# Substitutions in a nanobody directed at chloramphenicol acetyltransferase

The nanobody covered a patch of bacterial chloramphenicol acetyltransferase formed by a proline-containing loop, a strand bearing valine and methionine, and the start of a helix carrying glutamates.

Target sequence: MFRGAWTGRFPEETDFPNRGDTIIGHDVWLGYDCTILPGVTVGTGTVVAAKSVVTRDVPPYAIVAGNPATVVRMRVPPEVAERLLAVAWWDWTPERITRCLSAISGGDVEALEAEGARIQADR

Starting nanobody: EVQLVESGGGLVQPGGSLRLSCAASGFTFILYEMSWVRQAPGKGLEWIGRIDVQGTEDYNPSLKSLVTISRDNSKNTLYLQMNSLRAEDTATYYCAKNRGAFSDSPDPFADIDYWGQGTTVTVSS

In silico complex, binder last:
Amino acid sequence: MFRGAWTGRFPEETDFPNRGDTIIGHDVWLGYDCTILPGVTVGTGTVVAAKSVVTRDVPPYAIVAGNPATVVRMRVPPEVAERLLAVAWWDWTPERITRCLSAISGGDVEALEAEGARIQADR
Amino acid sequence: EVQLVESGGGLVQPGGSLRLSCAASGFTFILYEMSWVRQAPGKGLEWIGRIDVQGTEDYNPSLKSLVTISRDNSKNTLYLQMNSLRAEDTATYYCAKNRGAFSDSPDPFADIDYWGQGTTVTVSS
Repeated sequence: MFRGAWTGRFPEETDFPNRGDTIIGHDVWLGYDCTILPGVTVGTGTVVAAKSVVTRDVPPYAIVAGNPATVVRMRVPPEVAERLLAVAWWDWTPERITRCLSAISGGDVEALEAEGARIQADR
Repeated sequence: EVQLVESGGGLVQPGGSLRLSCAASGFTFILYEMSWVRQAPGKGLEWIGRIDVQGTEDYNPSLKSLVTISRDNSKNTLYLQMNSLRAEDTATYYCAKNRGAFSDSPDPFADIDYWGQGTTVTVSS
């Protein structure tokens, strides 16, 4: 029901009328001193800028800022975001993620897709 | 394949209300801005409004008081609520997908890359 804090002041826990779980996706960066209200989903790959107050759901691969936080831009073009979501590299084994760190940090979606295809072929 | 399927059209009396739905598939709905457009018989396309990835709405000023756009990302569905309908609101109503999360042009049609088949609304006594 409630989608945000009107004052920027965090009320006491008992005063909060809608206390659903906050859900944080994979590969999310939370800036210093940001606030995410209960019941909010922050999509995979999102960046929340420092001191932002996130009052409603954030789509994947967004960059959000402000109080209340709004999407200021997408981290990658939507078509690239779709490919990264399909690859889902965060579900890979730790050693595979480690071997692919440069592709992950460099945004080499073609390399990540090729590795994902290799995993399916090895099964 | 991107598919946009409108429904909810039909005959409605003047002063009535109607809610149109657009079922979206073949793309990741939550990453894209969506629009409604209409075309009255014998007329050109008229942009109704849009709703972006964060749920922010923008409307044709001449229609703003009559329409509300919403989206349900869990159902991949776009909605158009129309109230106080008049005979001049008789048109085919189209769901449209933006190529990006936000519009990049003052032309509301410039970034639309896919259109639905449309649903017809007739406002008549």

All structures and outcomes here were computed, and none was measured. Numbering is sequential along each chain and follows no antibody scheme. Among the residues named, those from 56 to 85 belong to the target and all others to the binder.

In the starting model, CDR1 spanned the target's loop and helix, CDR2 met the loop and strand, and CDR3 rested on the strand. Each trial modified the best design so far, called the incumbent, and was compared with it.

## Trial 1: threonine 28 to histidine, glutamine 54 to histidine

Thr28 packed against target Glu82 and hydrogen-bonded to it through backbone and side chain. Gln54 lay against target Thr70 and Val71, with hydrogen bonds to Arg56 and the Val71 backbone. The variant scored below the incumbent and could not be placed reliably. The rigid rings may have suited these bonds poorly, although neither substitution was tested alone.

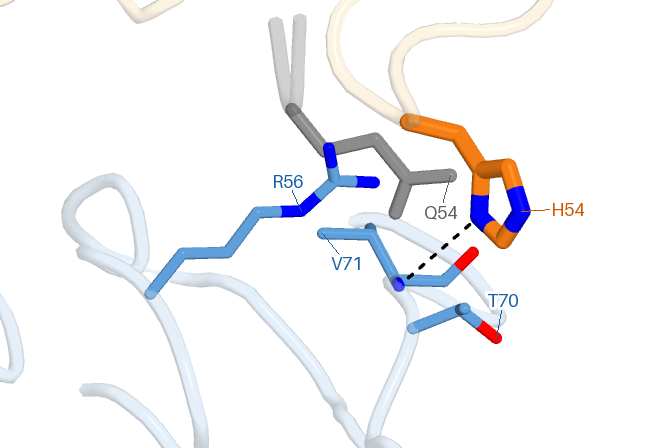
Glutamine 54 to histidine beside target Arg56, Thr70 and Val71, with the old side chain gray, the new one orange and target residues blue. Here and below, any dashes link polar atoms that lie close in one sampled model; a bond that most other predictions lack is treated as absent in the text.

## Trial 2: tyrosine 32 to arginine, glutamine 54 to tryptophan

Tyr32 rested on target Pro78 and Glu82 and hydrogen-bonded to the latter, while Gln54 bridged the target's loop and strand. The predicted effect was strongly negative, and no dependable pose emerged. Loss of the tyrosine ring, crowding by tryptophan, or both could have been responsible.

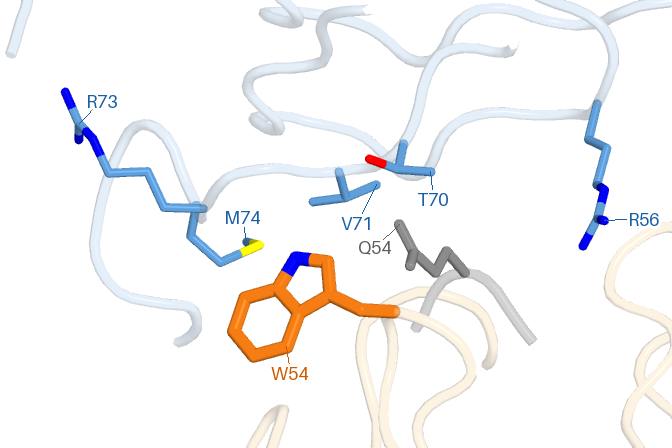
Glutamine 54 to tryptophan near target Arg56, Thr70, Val71, Arg73 and Met74.

## Trial 3: glutamine 54 to asparagine, asparagine 98 to aspartate

Gln54 engaged target Arg56, Thr70 and Val71, whereas Asn98 in CDR3 had no persistent target contact. This pair scored above the incumbent and was carried forward.

Asn54 kept the strand packing and the bond to the Val71 backbone, though not the bond to Arg56. Binder Val53 gained contact with Val71, and Ile30 moved from Pro60 to Pro59. Packing was lost between Thr28 and Glu82 and between Leu31 and Pro78. The shorter amide may have drawn CDR2 toward the strand, but an indirect contribution from Asp98 could not be excluded.

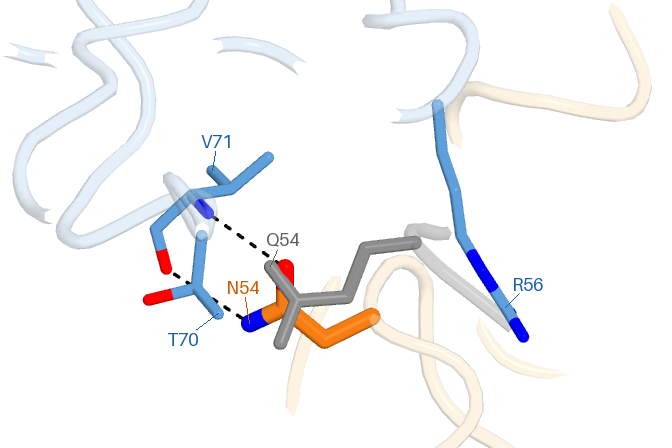
Glutamine 54 to asparagine with target Arg56, Thr70 and Val71.

## Trial 4: leucine 31 to tryptophan, glycine 100 to leucine

Leu31 sat among target Pro60, Ala81 and Glu82, and Gly100 grazed Pro78. The design scored far below the incumbent, with no convincing placement. Tryptophan was perhaps too large for the space between loop and helix, though the leucine may also have contributed.

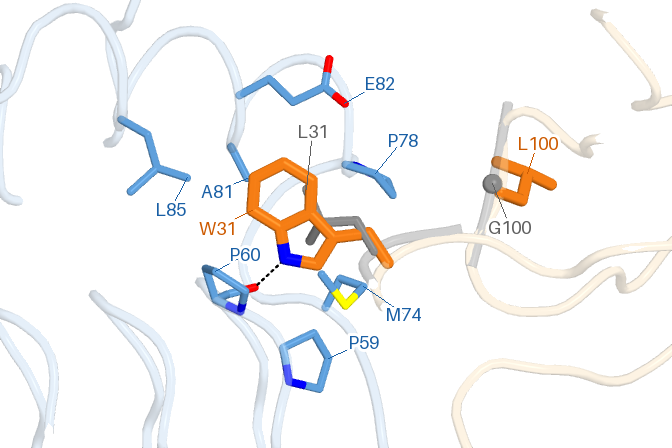
Leucine 31 to tryptophan and glycine 100 to leucine, with target residues including Pro60, Pro78, Ala81 and Glu82.

## Trial 5: phenylalanine 27 to lysine

Phe27 made only glancing contact with target Glu82. The predicted effect of replacing it was negative. Lys27 found no stable partner, and Thr28 exchanged its backbone bond to Glu82 for packing. In CDR3, Ala101 left Met74, while Phe102 moved from Val71 to Met74 and Val76. Phenylalanine here often supports the fold of CDR1, so its removal may have displaced the contacting residues.

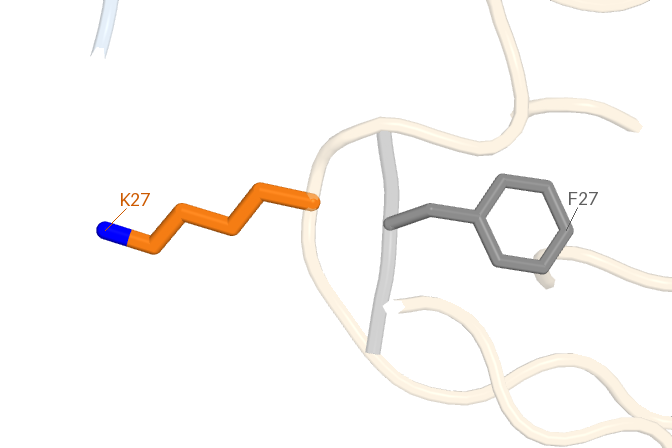
Phenylalanine 27 to lysine, with the old binder laid onto the new pose and no target residue close enough to draw.

## Trial 6: isoleucine 30 to threonine, leucine 31 to phenylalanine, tyrosine 32 to arginine

Ile30 touched target Asp57 and Pro59, Leu31 lay between loop and helix, and Tyr32 met Pro78 and Glu82. Together the substitutions scored far below the incumbent. The complex was too uncertain to interpret, but altering consecutive contact residues plausibly spoiled the fit of CDR1.

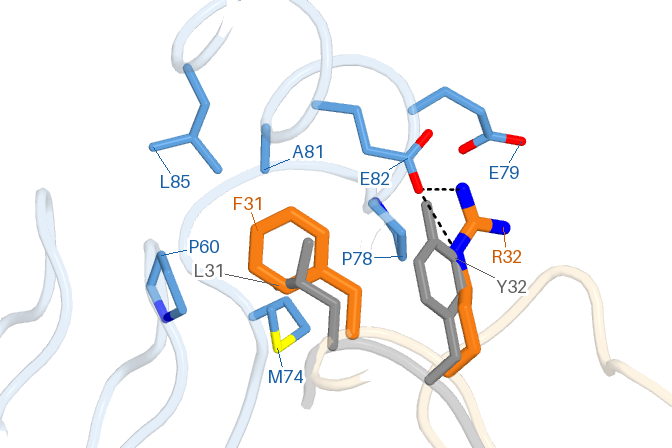
Leucine 31 to phenylalanine and tyrosine 32 to arginine, with target residues including Pro60, Pro78, Ala81 and Glu82.

## Trial 7: phenylalanine 27 to glutamine, isoleucine 30 to asparagine, arginine 99 to leucine

Ile30 packed against the target loop, while Phe27 and Arg99 only brushed target Glu82 and Pro78, respectively. A large negative effect was predicted, and the binder had no well-defined position. Loss of support from Phe27 may have contributed, as inferred in trial 5, but the substitutions were not separated.

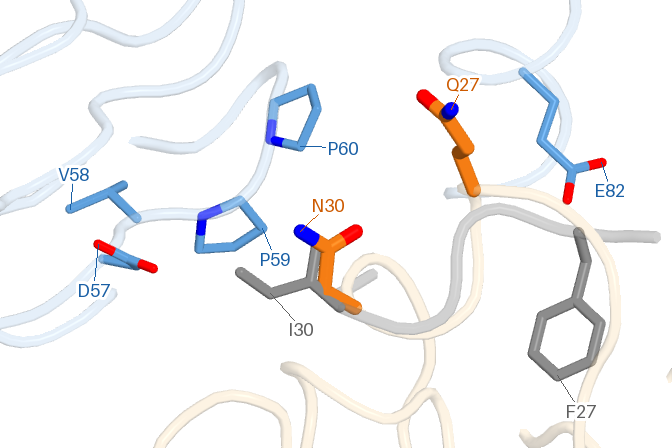
Isoleucine 30 to asparagine and phenylalanine 27 to glutamine near target Asp57 through Pro60 and Glu82.

## Trial 8: tyrosine 32 to phenylalanine

Tyr32 combined packing against target Pro78 and Glu82 with a hydrogen bond to the glutamate. Phenylalanine scored far below the incumbent and gave no reliable pose. Because only the hydroxyl was removed, its bond to Glu82 appeared to be an anchor that the ring alone could not supply.

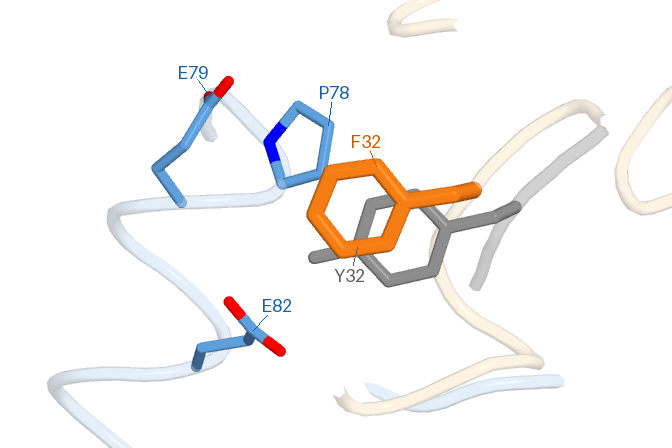
Tyrosine 32 to phenylalanine beside target Pro78, Glu79 and Glu82.

## Trial 9: phenylalanine 27 to tryptophan, isoleucine 30 to tyrosine

Phe27 lay at the margin of target Glu82, and Ile30 rested on Asp57 and Pro59. The predicted effect was strongly negative. No trustworthy contacts were available, so crowding of CDR1 by the larger aromatics remained a conjecture.

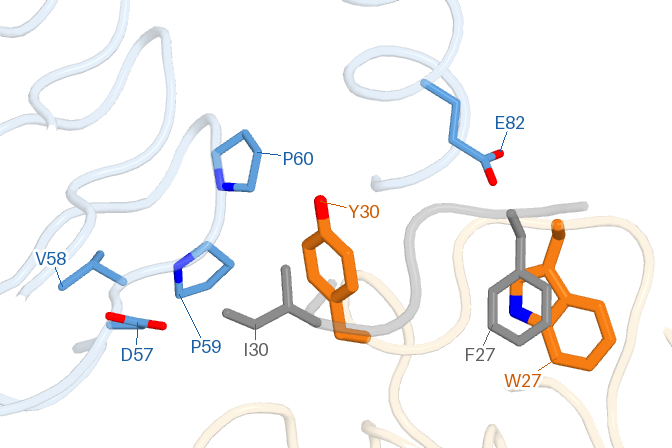
Isoleucine 30 to tyrosine and phenylalanine 27 to tryptophan near target Asp57 through Pro60 and Glu82.

## Trial 10: tyrosine 32 to lysine

Tyr32 faced Pro78 and Glu82 on the target helix. With lysine there, the design scored far below the incumbent and lacked a settled pose. Lysine can pair with glutamate, but its flexible chain probably could not replace a rigid ring that both covered proline and positioned a hydrogen-bond donor.

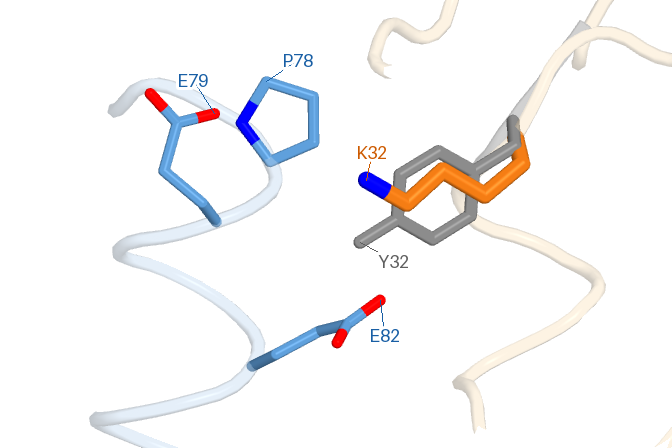
Tyrosine 32 to lysine beside target Pro78, Glu79 and Glu82.

## Trial 11: isoleucine 30 to glutamine, asparagine 54 to glutamine, phenylalanine 102 to leucine

Ile30 contacted target Asp57 and Pro59, Asn54 engaged Thr70 and Val71, and Phe102 leaned on Val71. The combination scored below the incumbent.

Gln30 moved to Pro60, and Leu102 touched Val71 and Arg73. Gln54 kept its Val71 contacts and regained the Arg56 bond, but lost Thr70. Binder Val53 slipped from Val71 to Pro59, and Thr28 again packed against Glu82. This partial return to the starting arrangement suggested, without proving, that the longer amide at 54 was unfavorable.

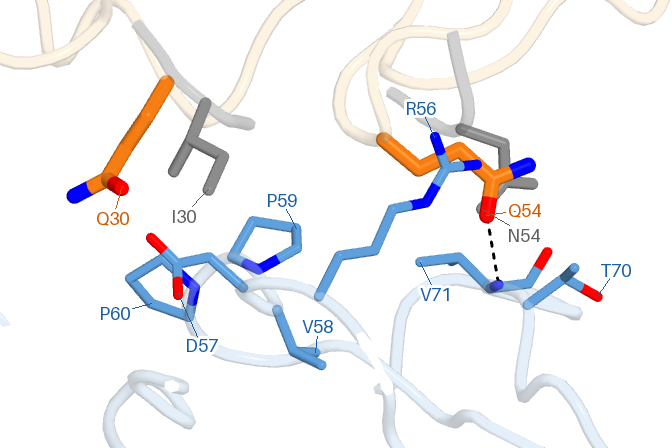
Asparagine 54 to glutamine and isoleucine 30 to glutamine with target Arg56 through Pro60, Thr70 and Val71.

## Trial 12: phenylalanine 102 to isoleucine

Phe102 lay against target Val71. The predicted effect was about neutral, and the incumbent was retained. Ile102 made the same contact, suggesting that this nonpolar spot did not require an aromatic ring.

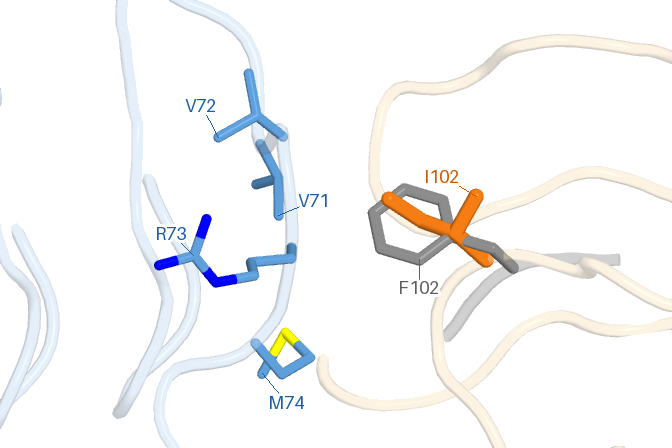
Phenylalanine 102 to isoleucine alongside target Val71 through Met74.

## Trial 13: tyrosine 32 to methionine

Tyr32 covered target Pro78 and bonded to Glu82. The methionine variant scored far below the incumbent, and its placement was uncertain. Methionine offers nonpolar surface but no side-chain donor, which again pointed to the importance of the tyrosine hydroxyl.

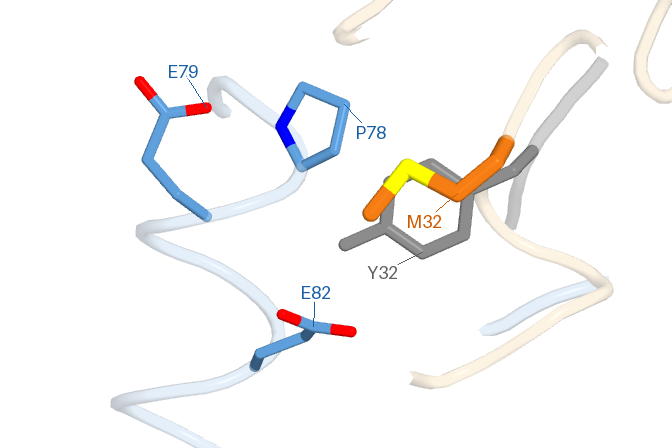
Tyrosine 32 to methionine beside target Pro78, Glu79 and Glu82.

## Trial 14: asparagine 54 to arginine, phenylalanine 102 to isoleucine

Asn54 packed along the target strand and bonded to the backbone of Val71, a residue that Phe102 also touched. The predicted effect was large and negative, with no credible pose. Since Ile102 alone had been neutral, arginine was the likely cause, perhaps through excess length or repulsion from target Arg56.

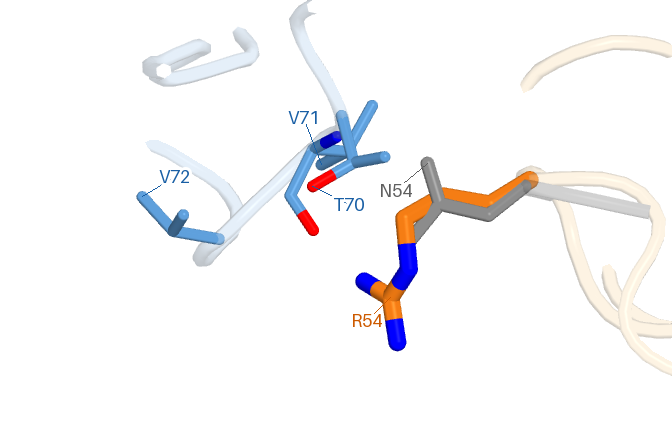
Asparagine 54 to arginine near target Thr70, Val71 and Val72, with the variant laid onto the earlier design's pose.

## Trial 15: isoleucine 30 to glutamine, glycine 100 to tyrosine, phenylalanine 102 to leucine

Ile30 met target Asp57 and Pro59, Gly100 skimmed Pro78, and Phe102 contacted Val71. The variant scored above the incumbent, and all three substitutions were carried forward.

Gln30 lay across Pro59 and Pro60, Tyr100 still only skimmed Pro78, and Leu102 kept Val71, while binder Leu31 lost Ala81. Glutamine may have suited the loop by laying its methylenes on the prolines and leaving its amide exposed. However, trial 11 also contained Gln30 and Leu102, so the different outcome implicated adding Tyr100, keeping Asn54, or both.

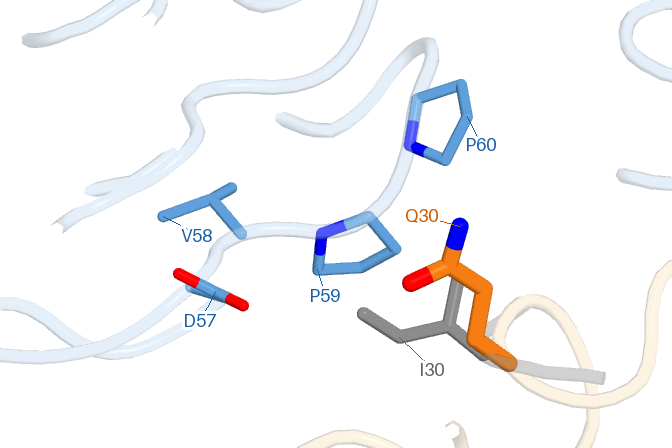
Isoleucine 30 to glutamine with target Asp57, Val58, Pro59 and Pro60.

## Trial 16: asparagine 54 to glutamine, aspartate 98 to asparagine

In this incumbent, Asn54 packed against target Thr70 and Val71 and bonded to Arg56 and the Val71 backbone. Asp98 had no lasting target contact. Restoring the starting residues had a strongly negative predicted effect.

The pose shifted, and Asn98 remained without a partner. Gln54 kept the existing contacts, adding packing against Arg56 and a bond to the Ala69 backbone. Binder Thr28 and Val53 gained packing against Glu82 and Pro59, respectively. These added contacts did not explain the decline, although its direction agreed with trial 3.

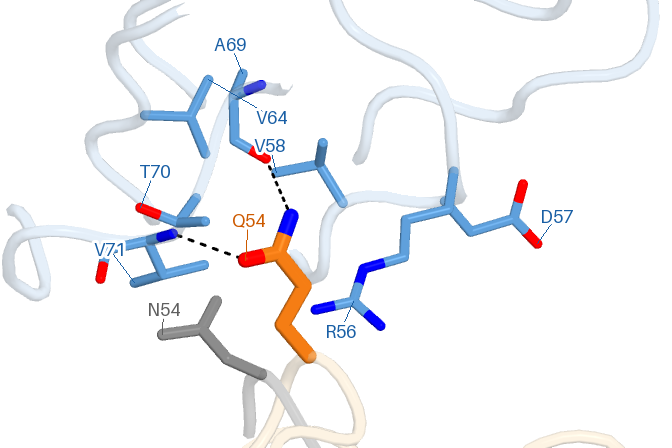
Asparagine 54 to glutamine, with target residues including Arg56, Ala69, Thr70 and Val71.

## Trial 17: threonine 28 to isoleucine

Thr28 hydrogen-bonded to target Glu82 through backbone and side chain. The predicted effect was positive, and the variant became the incumbent. Ile28 preserved the backbone bond and replaced the hydroxyl's bond with packing against Glu82. With Tyr32 already donating to the carboxylate, covering the glutamate's nonpolar stem may have been more useful.

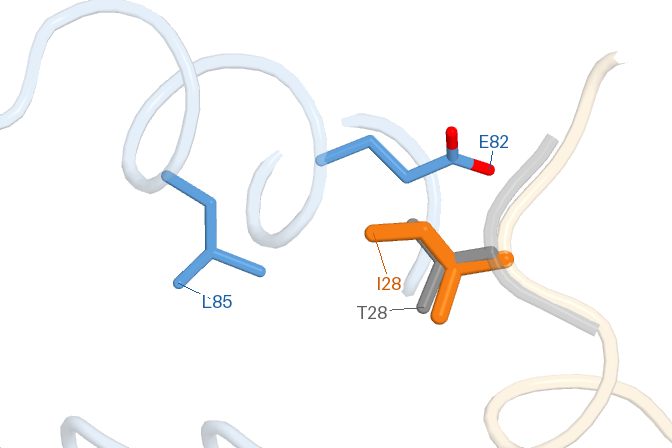
Threonine 28 to isoleucine near target Glu82 and Leu85.

## Trial 18: glycine 55 to alanine

Gly55 in CDR2 made no consistent contact with the target. Alanine scored about level with the incumbent and was not adopted. It just reached target Arg56, apparently too lightly to matter.

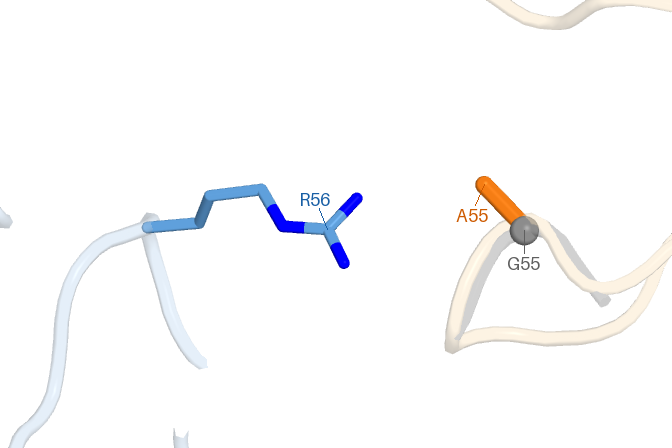
Glycine 55 to alanine beside target Arg56.

## The resulting design and its substitutions

The best design came from trial 17 and carried Ile28, Gln30, Asn54, Asp98, Tyr100 and Leu102. It scored far above the starting nanobody, and its interface was predicted with moderate confidence.

Final sequence: EVQLVESGGGLVQPGGSLRLSCAASGFIFQLYEMSWVRQAPGKGLEWIGRIDVNGTEDYNPSLKSLVTISRDNSKNTLYLQMNSLRAEDTATYYCAKDRYALSDSPDPFADIDYWGQGTTVTVSS

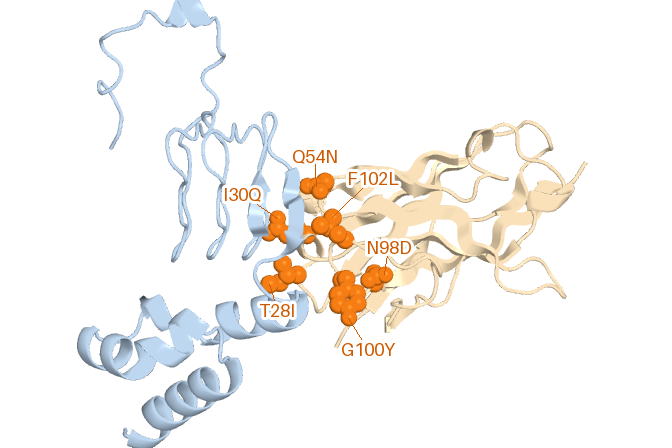
The whole final complex, with the target pale blue, the binder pale orange and side chains that differ from the start as orange spheres.

At the target helix, the predictions favored binder Tyr32, with its ring on Pro78 and its hydroxyl bonded to Glu82, and a nonpolar Ile28 that kept its backbone bond to that glutamate. The loop prolines were covered by Gln30 and Leu31. Along the strand, they favored a short amide at 54 bonded to the Val71 backbone, surrounded by modest hydrophobic residues: Val53 and Leu102 on Val71, and Ala101 on Met74. Position 102 accepted aliphatic or aromatic side chains. Asp98 and Tyr100 accompanied improvements, but their separate value was not established.

The predictions disfavored every tested replacement of Tyr32, including positive charges facing the acidic helix. They also disfavored all designs that replaced Phe27, put an aromatic at 31, or introduced a residue larger than asparagine at 54, although most of that evidence came from combined substitutions.